A Helical Minibinder Against a DUF4142 Domain-Containing Protein from Flavobacterium

The target was a DUF4142 domain-containing protein from Flavobacterium, and the binder was a minibinder of 81 residues.

Target sequence: MTISEKEETEASFFISTAKITQSIISKSQIAQQKSSDAIVQELGKRIEFQENQILNEISELATLKLIVVTEINATHKRDLYNLVDANGSDFNYIYLNAINEALKKQIELFETISRETNDKQILQVVLRYLPEQYKLLREIERIKKENV

Starting binder sequence: EEEEEAEEEVERMRRKLLKQIRKMLREVFDDEEELEKALPIFANAISKLLEIILEEALSYYAEDDDDDDDDDDDRRRRRRR

Every structure and every outcome described here is a structure prediction model's view of the interface, not a laboratory result.

The first mutant carried histidine in place of Lys48. This lysine sat in the binder's second helix, where its side chain hydrogen-bonded to the backbone of the target's Ser114, Arg115 and Thr117 and lay against the target's Leu123. With histidine there, the overall complex was predicted to be far more loosely bound. The contacts of His48 could not be placed with any confidence. Histidine is shorter than lysine and usually uncharged, so it was probably a poor substitute for a long, charged side chain that reached several backbone groups at once.

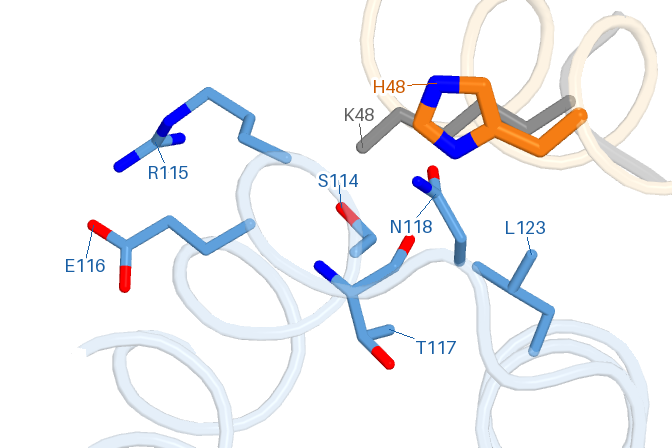
Histidine (orange) in place of the binder's Lys48 (gray), with the target's Ser114, Arg115, Glu116, Thr117, Asn118 and Leu123 in blue. Only one of the repeated predictions is pictured each time, with dashes for its possible hydrogen bonds; the text follows the consensus of the predictions, so the two can differ.

The next mutant had alanine in place of Glu56, near the end of the same helix. In the parent, still the starting design, Glu56 formed a salt bridge with the target's Lys120. If the binder took on this mutation, its engagement with the target would likely be impaired. Ala56 kept no lasting contact with the target. The binder's Asp30 gained a salt bridge with the target's Arg138, but that did not appear to make up the difference. The likely reason is simple: alanine has no charge with which to answer a lysine.

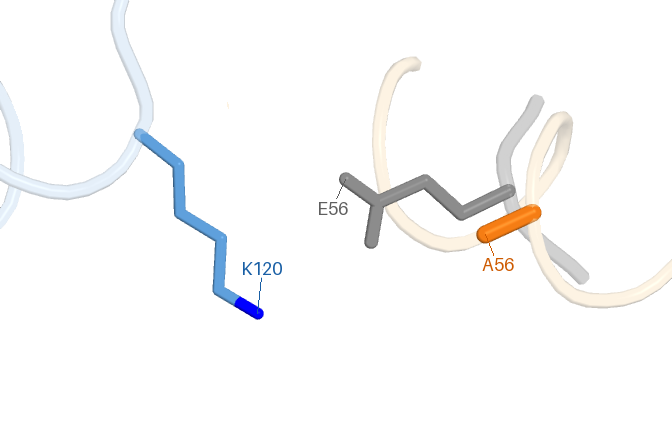
Alanine in place of the binder's Glu56, shown with the target's Lys120.

Two mutations then came together: isoleucine in place of Val28, at the end of the first helix, and tyrosine in place of Leu49, in the second. Val28 had rested on the target's Tyr134 and Lys135, and Leu49 on its Lys120 and Gln124. The double mutant's engagement with the target likely remained steady, and the parent was kept. Ile28 added contact with the target's Pro131, while Tyr49 touched Lys120, Leu123 and Leu127 but no longer Gln124. One change may have offset the other, though the pair alone could not show it.

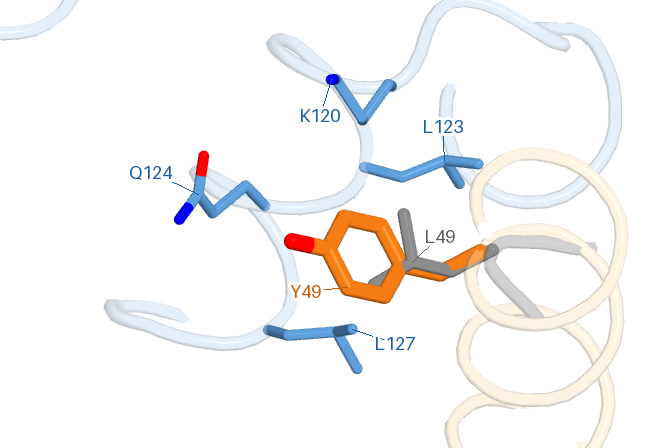
Tyrosine in place of the binder's Leu49, with the target's Lys120, Leu123, Gln124 and Leu127.

Position 49 was then tried with serine in place of Leu49, which in the parent covered the target's Lys120 and Gln124. Carrying this mutation, the binder was probably a much weaker one than the parent. The model gave no dependable placement for Ser49. Serine is small and polar, and it likely could not replace the nonpolar surface that leucine had laid over the target's side chains.

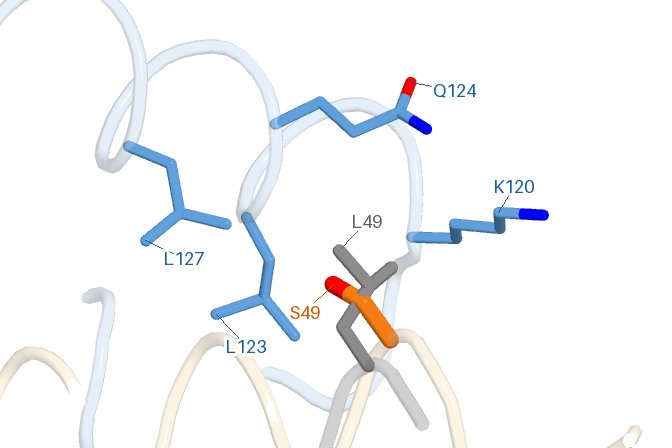
Serine in place of the binder's Leu49, with the target's Lys120, Leu123, Gln124 and Leu127.

Another double mutant paired tryptophan in place of Lys48 with valine in place of Leu49. The lysine supplied the hydrogen bonds to the target's backbone at Ser114, Arg115 and Thr117, and the leucine the contact with Lys120 and Gln124. Owing to the two mutations, the complex was predicted to weaken severely. Neither new residue settled into a pose that could be trusted. Tryptophan lacks lysine's charge, and valine is smaller than leucine; either loss may have contributed, and the pair does not show which mattered more.

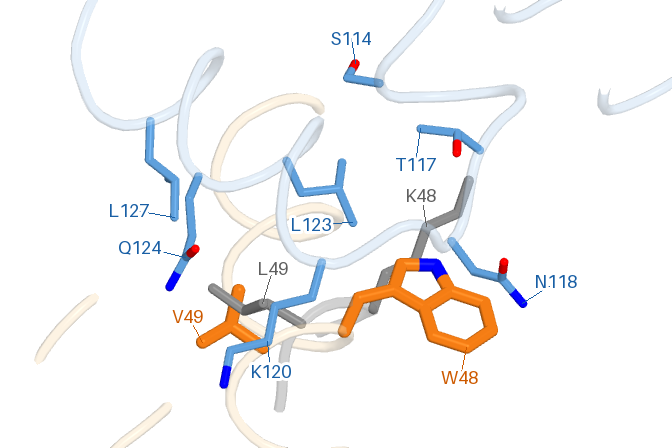
Tryptophan in place of the binder's Lys48 and valine in place of its Leu49, with the target's Ser114, Thr117, Asn118, Lys120, Leu123, Gln124 and Leu127.

The following mutant carried isoleucine in place of Val28 by itself. Val28 touched the target's Tyr134 and Lys135. With isoleucine there, the overall complex seemed more tightly bound in the model, and this mutant became the parent. Ile28 kept both contacts, added the target's Pro131, and made a hydrogen bond from its own backbone to Arg138. Its slightly larger nonpolar side chain probably covered more of the target. Set beside the earlier double mutant, this result suggests that Tyr49 had cancelled the benefit of Ile28.

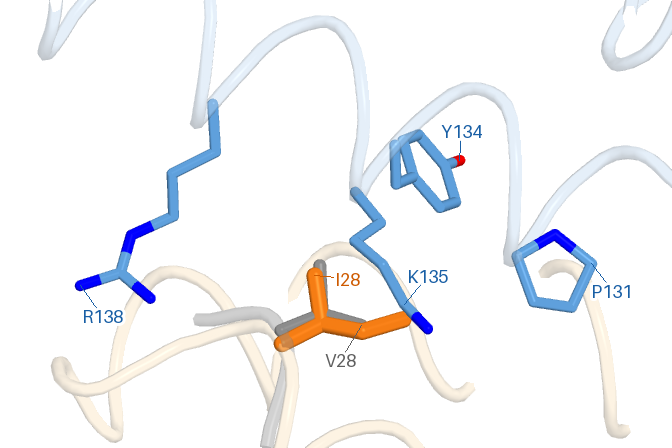
Isoleucine in place of the binder's Val28, with the target's Pro131, Tyr134, Lys135 and Arg138.

Aspartate was next put in place of Asn44, a second-helix residue that made only slight contact with the target's Ser114 and Arg115. If the binder took on this mutation, its engagement with the target would likely be preserved, and the parent stood. Asp44 held no steady contact. Since the asparagine had contributed so little, there was probably little to lose, and the new negative charge did not find a partner in the target's Arg115.

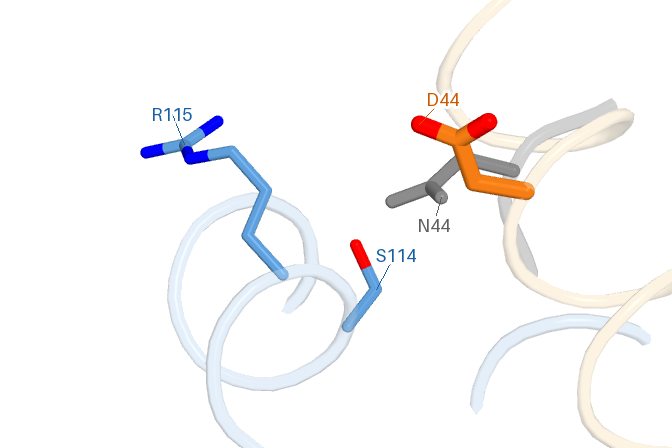
Aspartate in place of the binder's Asn44, with the target's Ser114 and Arg115.

A further pair put methionine in place of Ile28 and tyrosine in place of Phe29, the loop residue beside it. Ile28 touched the target's Pro131, Tyr134 and Lys135 and hydrogen-bonded through its backbone to Arg138; Phe29 lay against Tyr134. The double mutant's engagement with the target likely faded sharply. Neither Met28 nor Tyr29 could be positioned reliably. Methionine is more flexible than isoleucine, and tyrosine adds a polar hydroxyl to a nonpolar ring. Either could have disturbed this corner, but the blame cannot be divided between them.

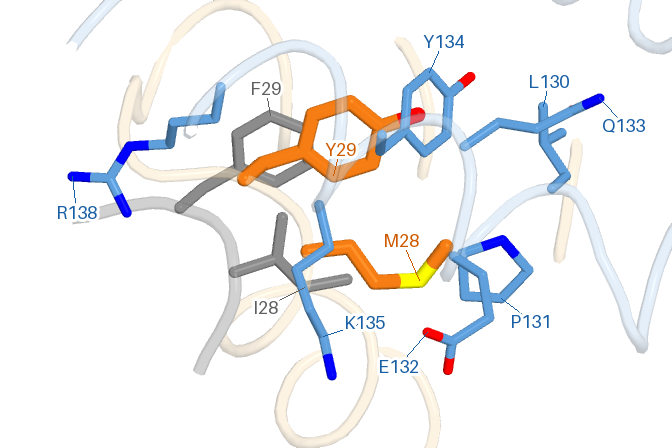
Methionine in place of the binder's Ile28 and tyrosine in place of its Phe29, laid onto the earlier design's pose, with the target's Leu130, Pro131, Glu132, Gln133, Tyr134, Lys135 and Arg138.

Attention moved to the first helix, with arginine in place of Met24, which had rested on the target's Pro131. Carrying this mutation, the binder was probably a stronger one than the parent, and it became the new parent, with Ile28 retained. Arg24 gave up the contact with Pro131 and formed a salt bridge with the target's Glu132, although it also lay near the like charge of Lys135. The attraction to glutamate presumably outweighed both the repulsion and the lost nonpolar contact.

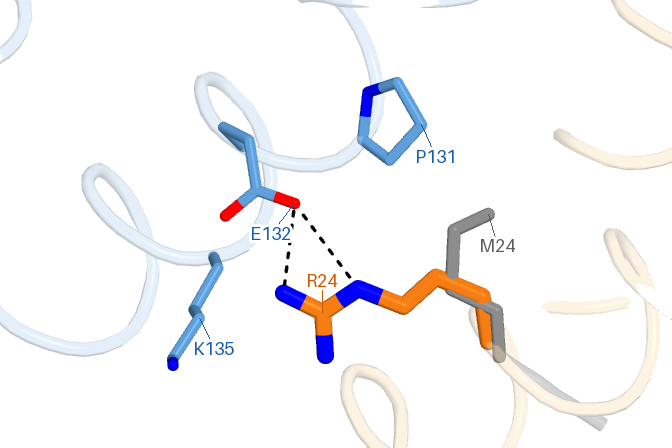
Arginine in place of the binder's Met24, with the target's Pro131, Glu132 and Lys135.

Lysine in place of Ala45 came next. This alanine, in the middle of the second helix, sat against the target's Leu127. Owing to the mutation, the complex was predicted to weaken greatly. No trustworthy position emerged for Lys45. A long, charged side chain probably fitted badly where a small, nonpolar one had faced a leucine.

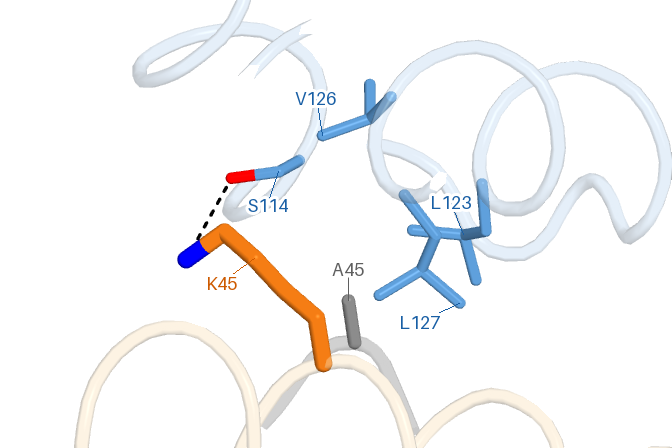
Lysine in place of the binder's Ala45, with the target's Ser114, Leu123, Val126 and Leu127.

The next mutant held valine in place of Ile53, a residue in the second helix that only grazed the target's Lys120. With valine there, the overall complex seemed just as tightly bound in the model, and the parent was unchanged. Val53 made the same light contact. The two side chains are alike in character and differ little in size, which probably explains why so little changed.

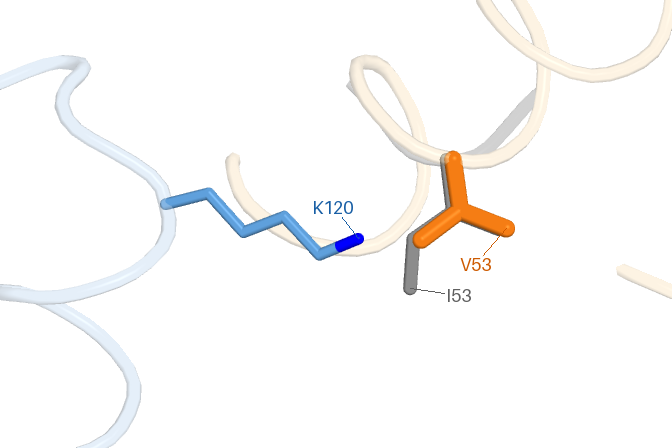
Valine in place of the binder's Ile53, with the target's Lys120.

Phenylalanine was then tried in place of Leu49, still in contact with the target's Lys120 and Gln124. If the binder took on this mutation, its engagement with the target would likely be badly impaired. Yet Phe49 kept both contacts and added Leu127, and the binder's Glu56 now lay against Lys120. The losses were elsewhere: Arg24 and Glu34 lost their salt bridges with the target's Glu132 and Arg138, and Phe29 lost its contact with Arg138. The bulkier ring may have shifted the binder enough to cost it those contacts.

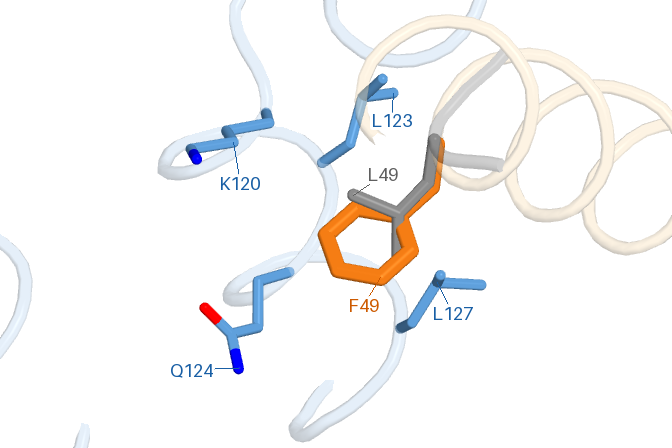
Phenylalanine in place of the binder's Leu49, with the target's Lys120, Leu123, Gln124 and Leu127.

Lysine in place of Ile28 was combined with histidine in place of Lys48. The isoleucine touched Pro131, Tyr134 and Lys135 of the target and hydrogen-bonded through its backbone to Arg138, while the lysine side chain held the backbone of Ser114, Arg115 and Thr117. The double mutant's engagement with the target likely faded drastically. Neither replacement had a contact that could be read with assurance. Histidine at position 48 had already done great predicted harm alone; Lys28, bringing a positive charge close to the target's Lys135, may have added to it, but its share was not isolated.

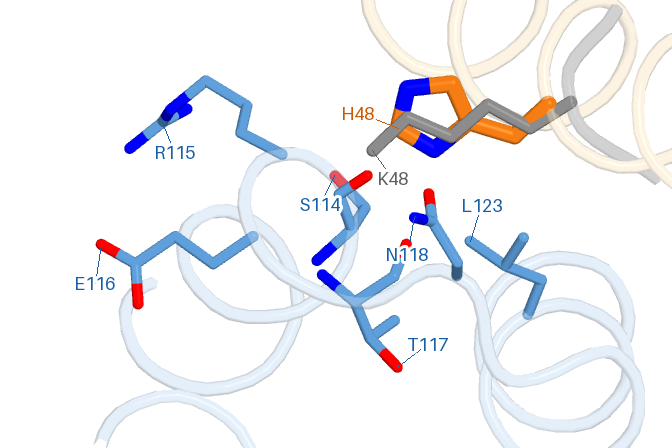
Histidine in place of the binder's Lys48, with the target's Ser114, Arg115, Glu116, Thr117, Asn118 and Leu123.

Tyrosine in place of Leu49 was now tested alone, on the parent with Arg24 and Ile28. The leucine still covered the target's Lys120 and Gln124. Carrying this mutation, the binder was probably weaker than the parent. Tyr49 touched Lys120 but not Gln124, and the binder's Phe42 lost its contact with the target's Leu127. The larger, partly polar ring seems to have been a poor exchange for leucine.

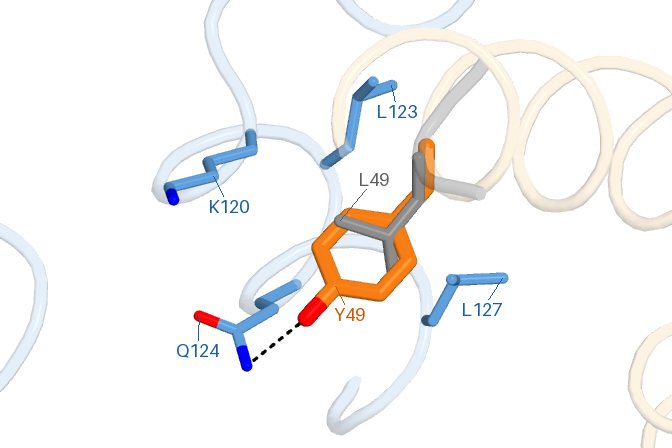
Tyrosine in place of the binder's Leu49, on the parent with Arg24 and Ile28, with the target's Lys120, Leu123, Gln124 and Leu127.

Leucine in place of Ile28 made a subtler change, since the two side chains have the same atoms in a different arrangement. Ile28 touched the target's Pro131, Tyr134 and Lys135, with its backbone hydrogen-bonded to Arg138. Owing to the mutation, the complex was predicted to weaken greatly. Leu28 kept the hydrogen bond and the contacts with Pro131 and Lys135 but lost Tyr134, and Phe42 of the binder lost Leu127. Shape, rather than greasiness, was probably at issue, because isoleucine branches closer to the backbone.

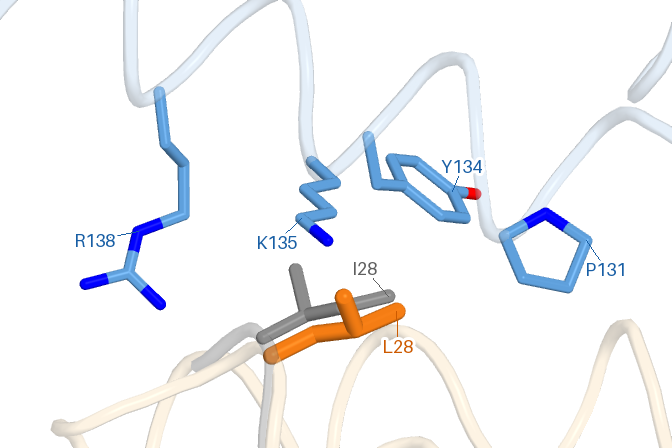
Leucine in place of the binder's Ile28, with the target's Pro131, Tyr134, Lys135 and Arg138.

Two mutations away from the interface followed together: alanine in place of Leu50, in the second helix, and valine in place of Arg79, in the third. Neither original residue had a steady contact with the target. With both in place, the overall complex seemed more tightly bound in the model, and the double mutant became the parent. Ala50 and Val79 made no steady contact either, so the contacts do not explain the gain, nor can it be assigned to one mutation.

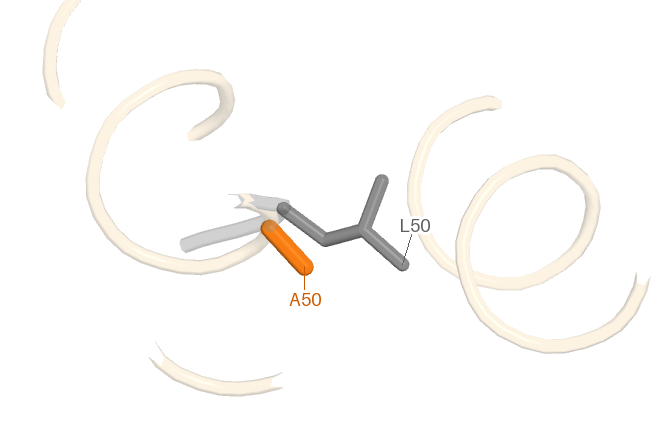
Alanine in place of the binder's Leu50, where no target residue is close enough to be drawn.

On this new parent, tyrosine was again put in place of Leu49, which touched the target's Lys120 and Gln124 as before. If the binder took on this mutation, its engagement with the target would likely be severely impaired. Tyr49 reached Lys120 and Leu123 but once more gave up Gln124. As before, the bulkier, partly polar side chain probably suited the site less well than leucine.

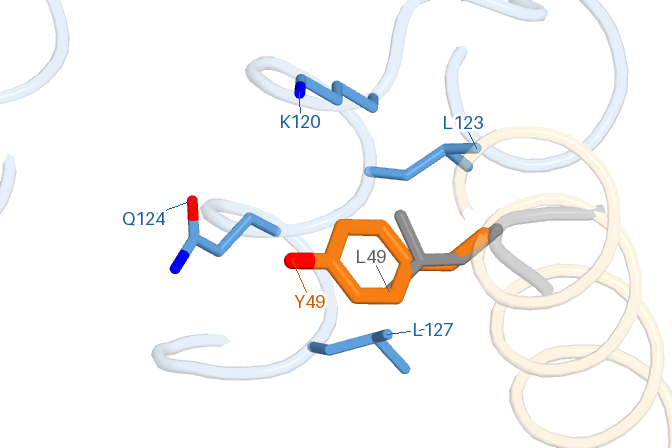
Tyrosine in place of the binder's Leu49, on the parent that also carries Ala50 and Val79, with the target's Lys120, Leu123, Gln124 and Leu127.

Alanine in place of Ile52 trimmed a second-helix residue that lay against the target's Asn118 and Lys120. The mutant's engagement with the target likely remained steady, and the parent was kept. Ala52 made only faint contact with the same two residues, but the neighboring Ile53 of the binder now rested on Lys120. That new nonpolar contact may have compensated for the smaller side chain.

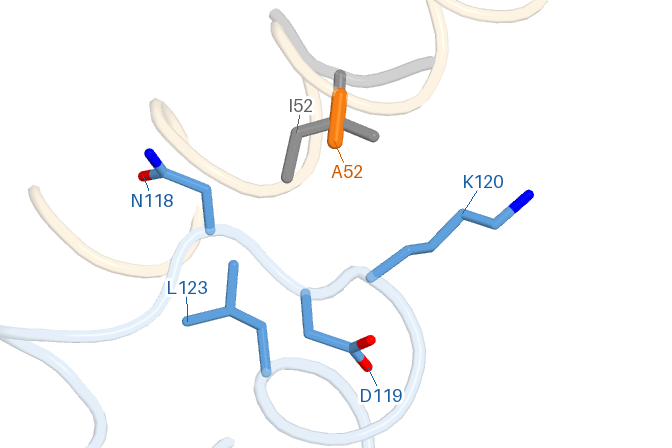
Alanine in place of the binder's Ile52, with the target's Asn118, Asp119, Lys120 and Leu123.

The best design overall was therefore the parent carrying Arg24, Ile28, Ala50 and Val79, predicted to bind far better than the starting design.

Final binder sequence: EEEEEAEEEVERMRRKLLKQIRKRLREIFDDEEELEKALPIFANAISKLAEIILEEALSYYAEDDDDDDDDDDDRRRRVRR

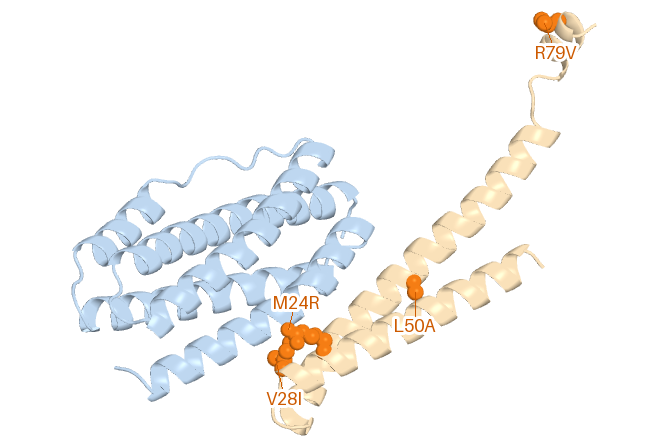
The whole final complex, with the target in pale blue, the binder in pale orange, and the side chains that differ from the start as orange spheres.

Taken together, the predictions favor a binder that lays a nonpolar face along the target's Leu127, Leu130, Pro131 and Tyr134 and surrounds it with matched charges. In the final model, Ile28, Phe29, Ala38, Phe42, Ala45 and Ile46 of the binder form most of that face. Position 28 favors isoleucine: valine was predicted to be weaker and leucine much weaker, while methionine and lysine failed only in company with other mutations. Position 45 favors a small, nonpolar residue and should not be given a lysine.

Position 49 favors leucine over the target's Lys120 and Gln124. Serine, phenylalanine and tyrosine were each predicted to be worse when tried alone, so both a small polar residue and a bulky aromatic ring are best avoided; valine was tried only alongside a change at position 48. That position favors lysine, whose side chain reaches the target's backbone at Ser114, Arg115 and Thr117. Histidine alone was a poor replacement, and tryptophan appeared only in a pair.

At the edges, charge should answer charge. The predictions favor arginine at position 24, facing the target's Glu132, and glutamate at position 56, facing Lys120. Asp30 and Glu34 pair with Arg138 in the final model, though neither was mutated. Positions 44, 52 and 53 tolerated the single changes tried and offer some freedom. The gain from Ala50 and Val79 is a reminder that residues away from the interface can matter to a prediction, even when the contacts do not say why.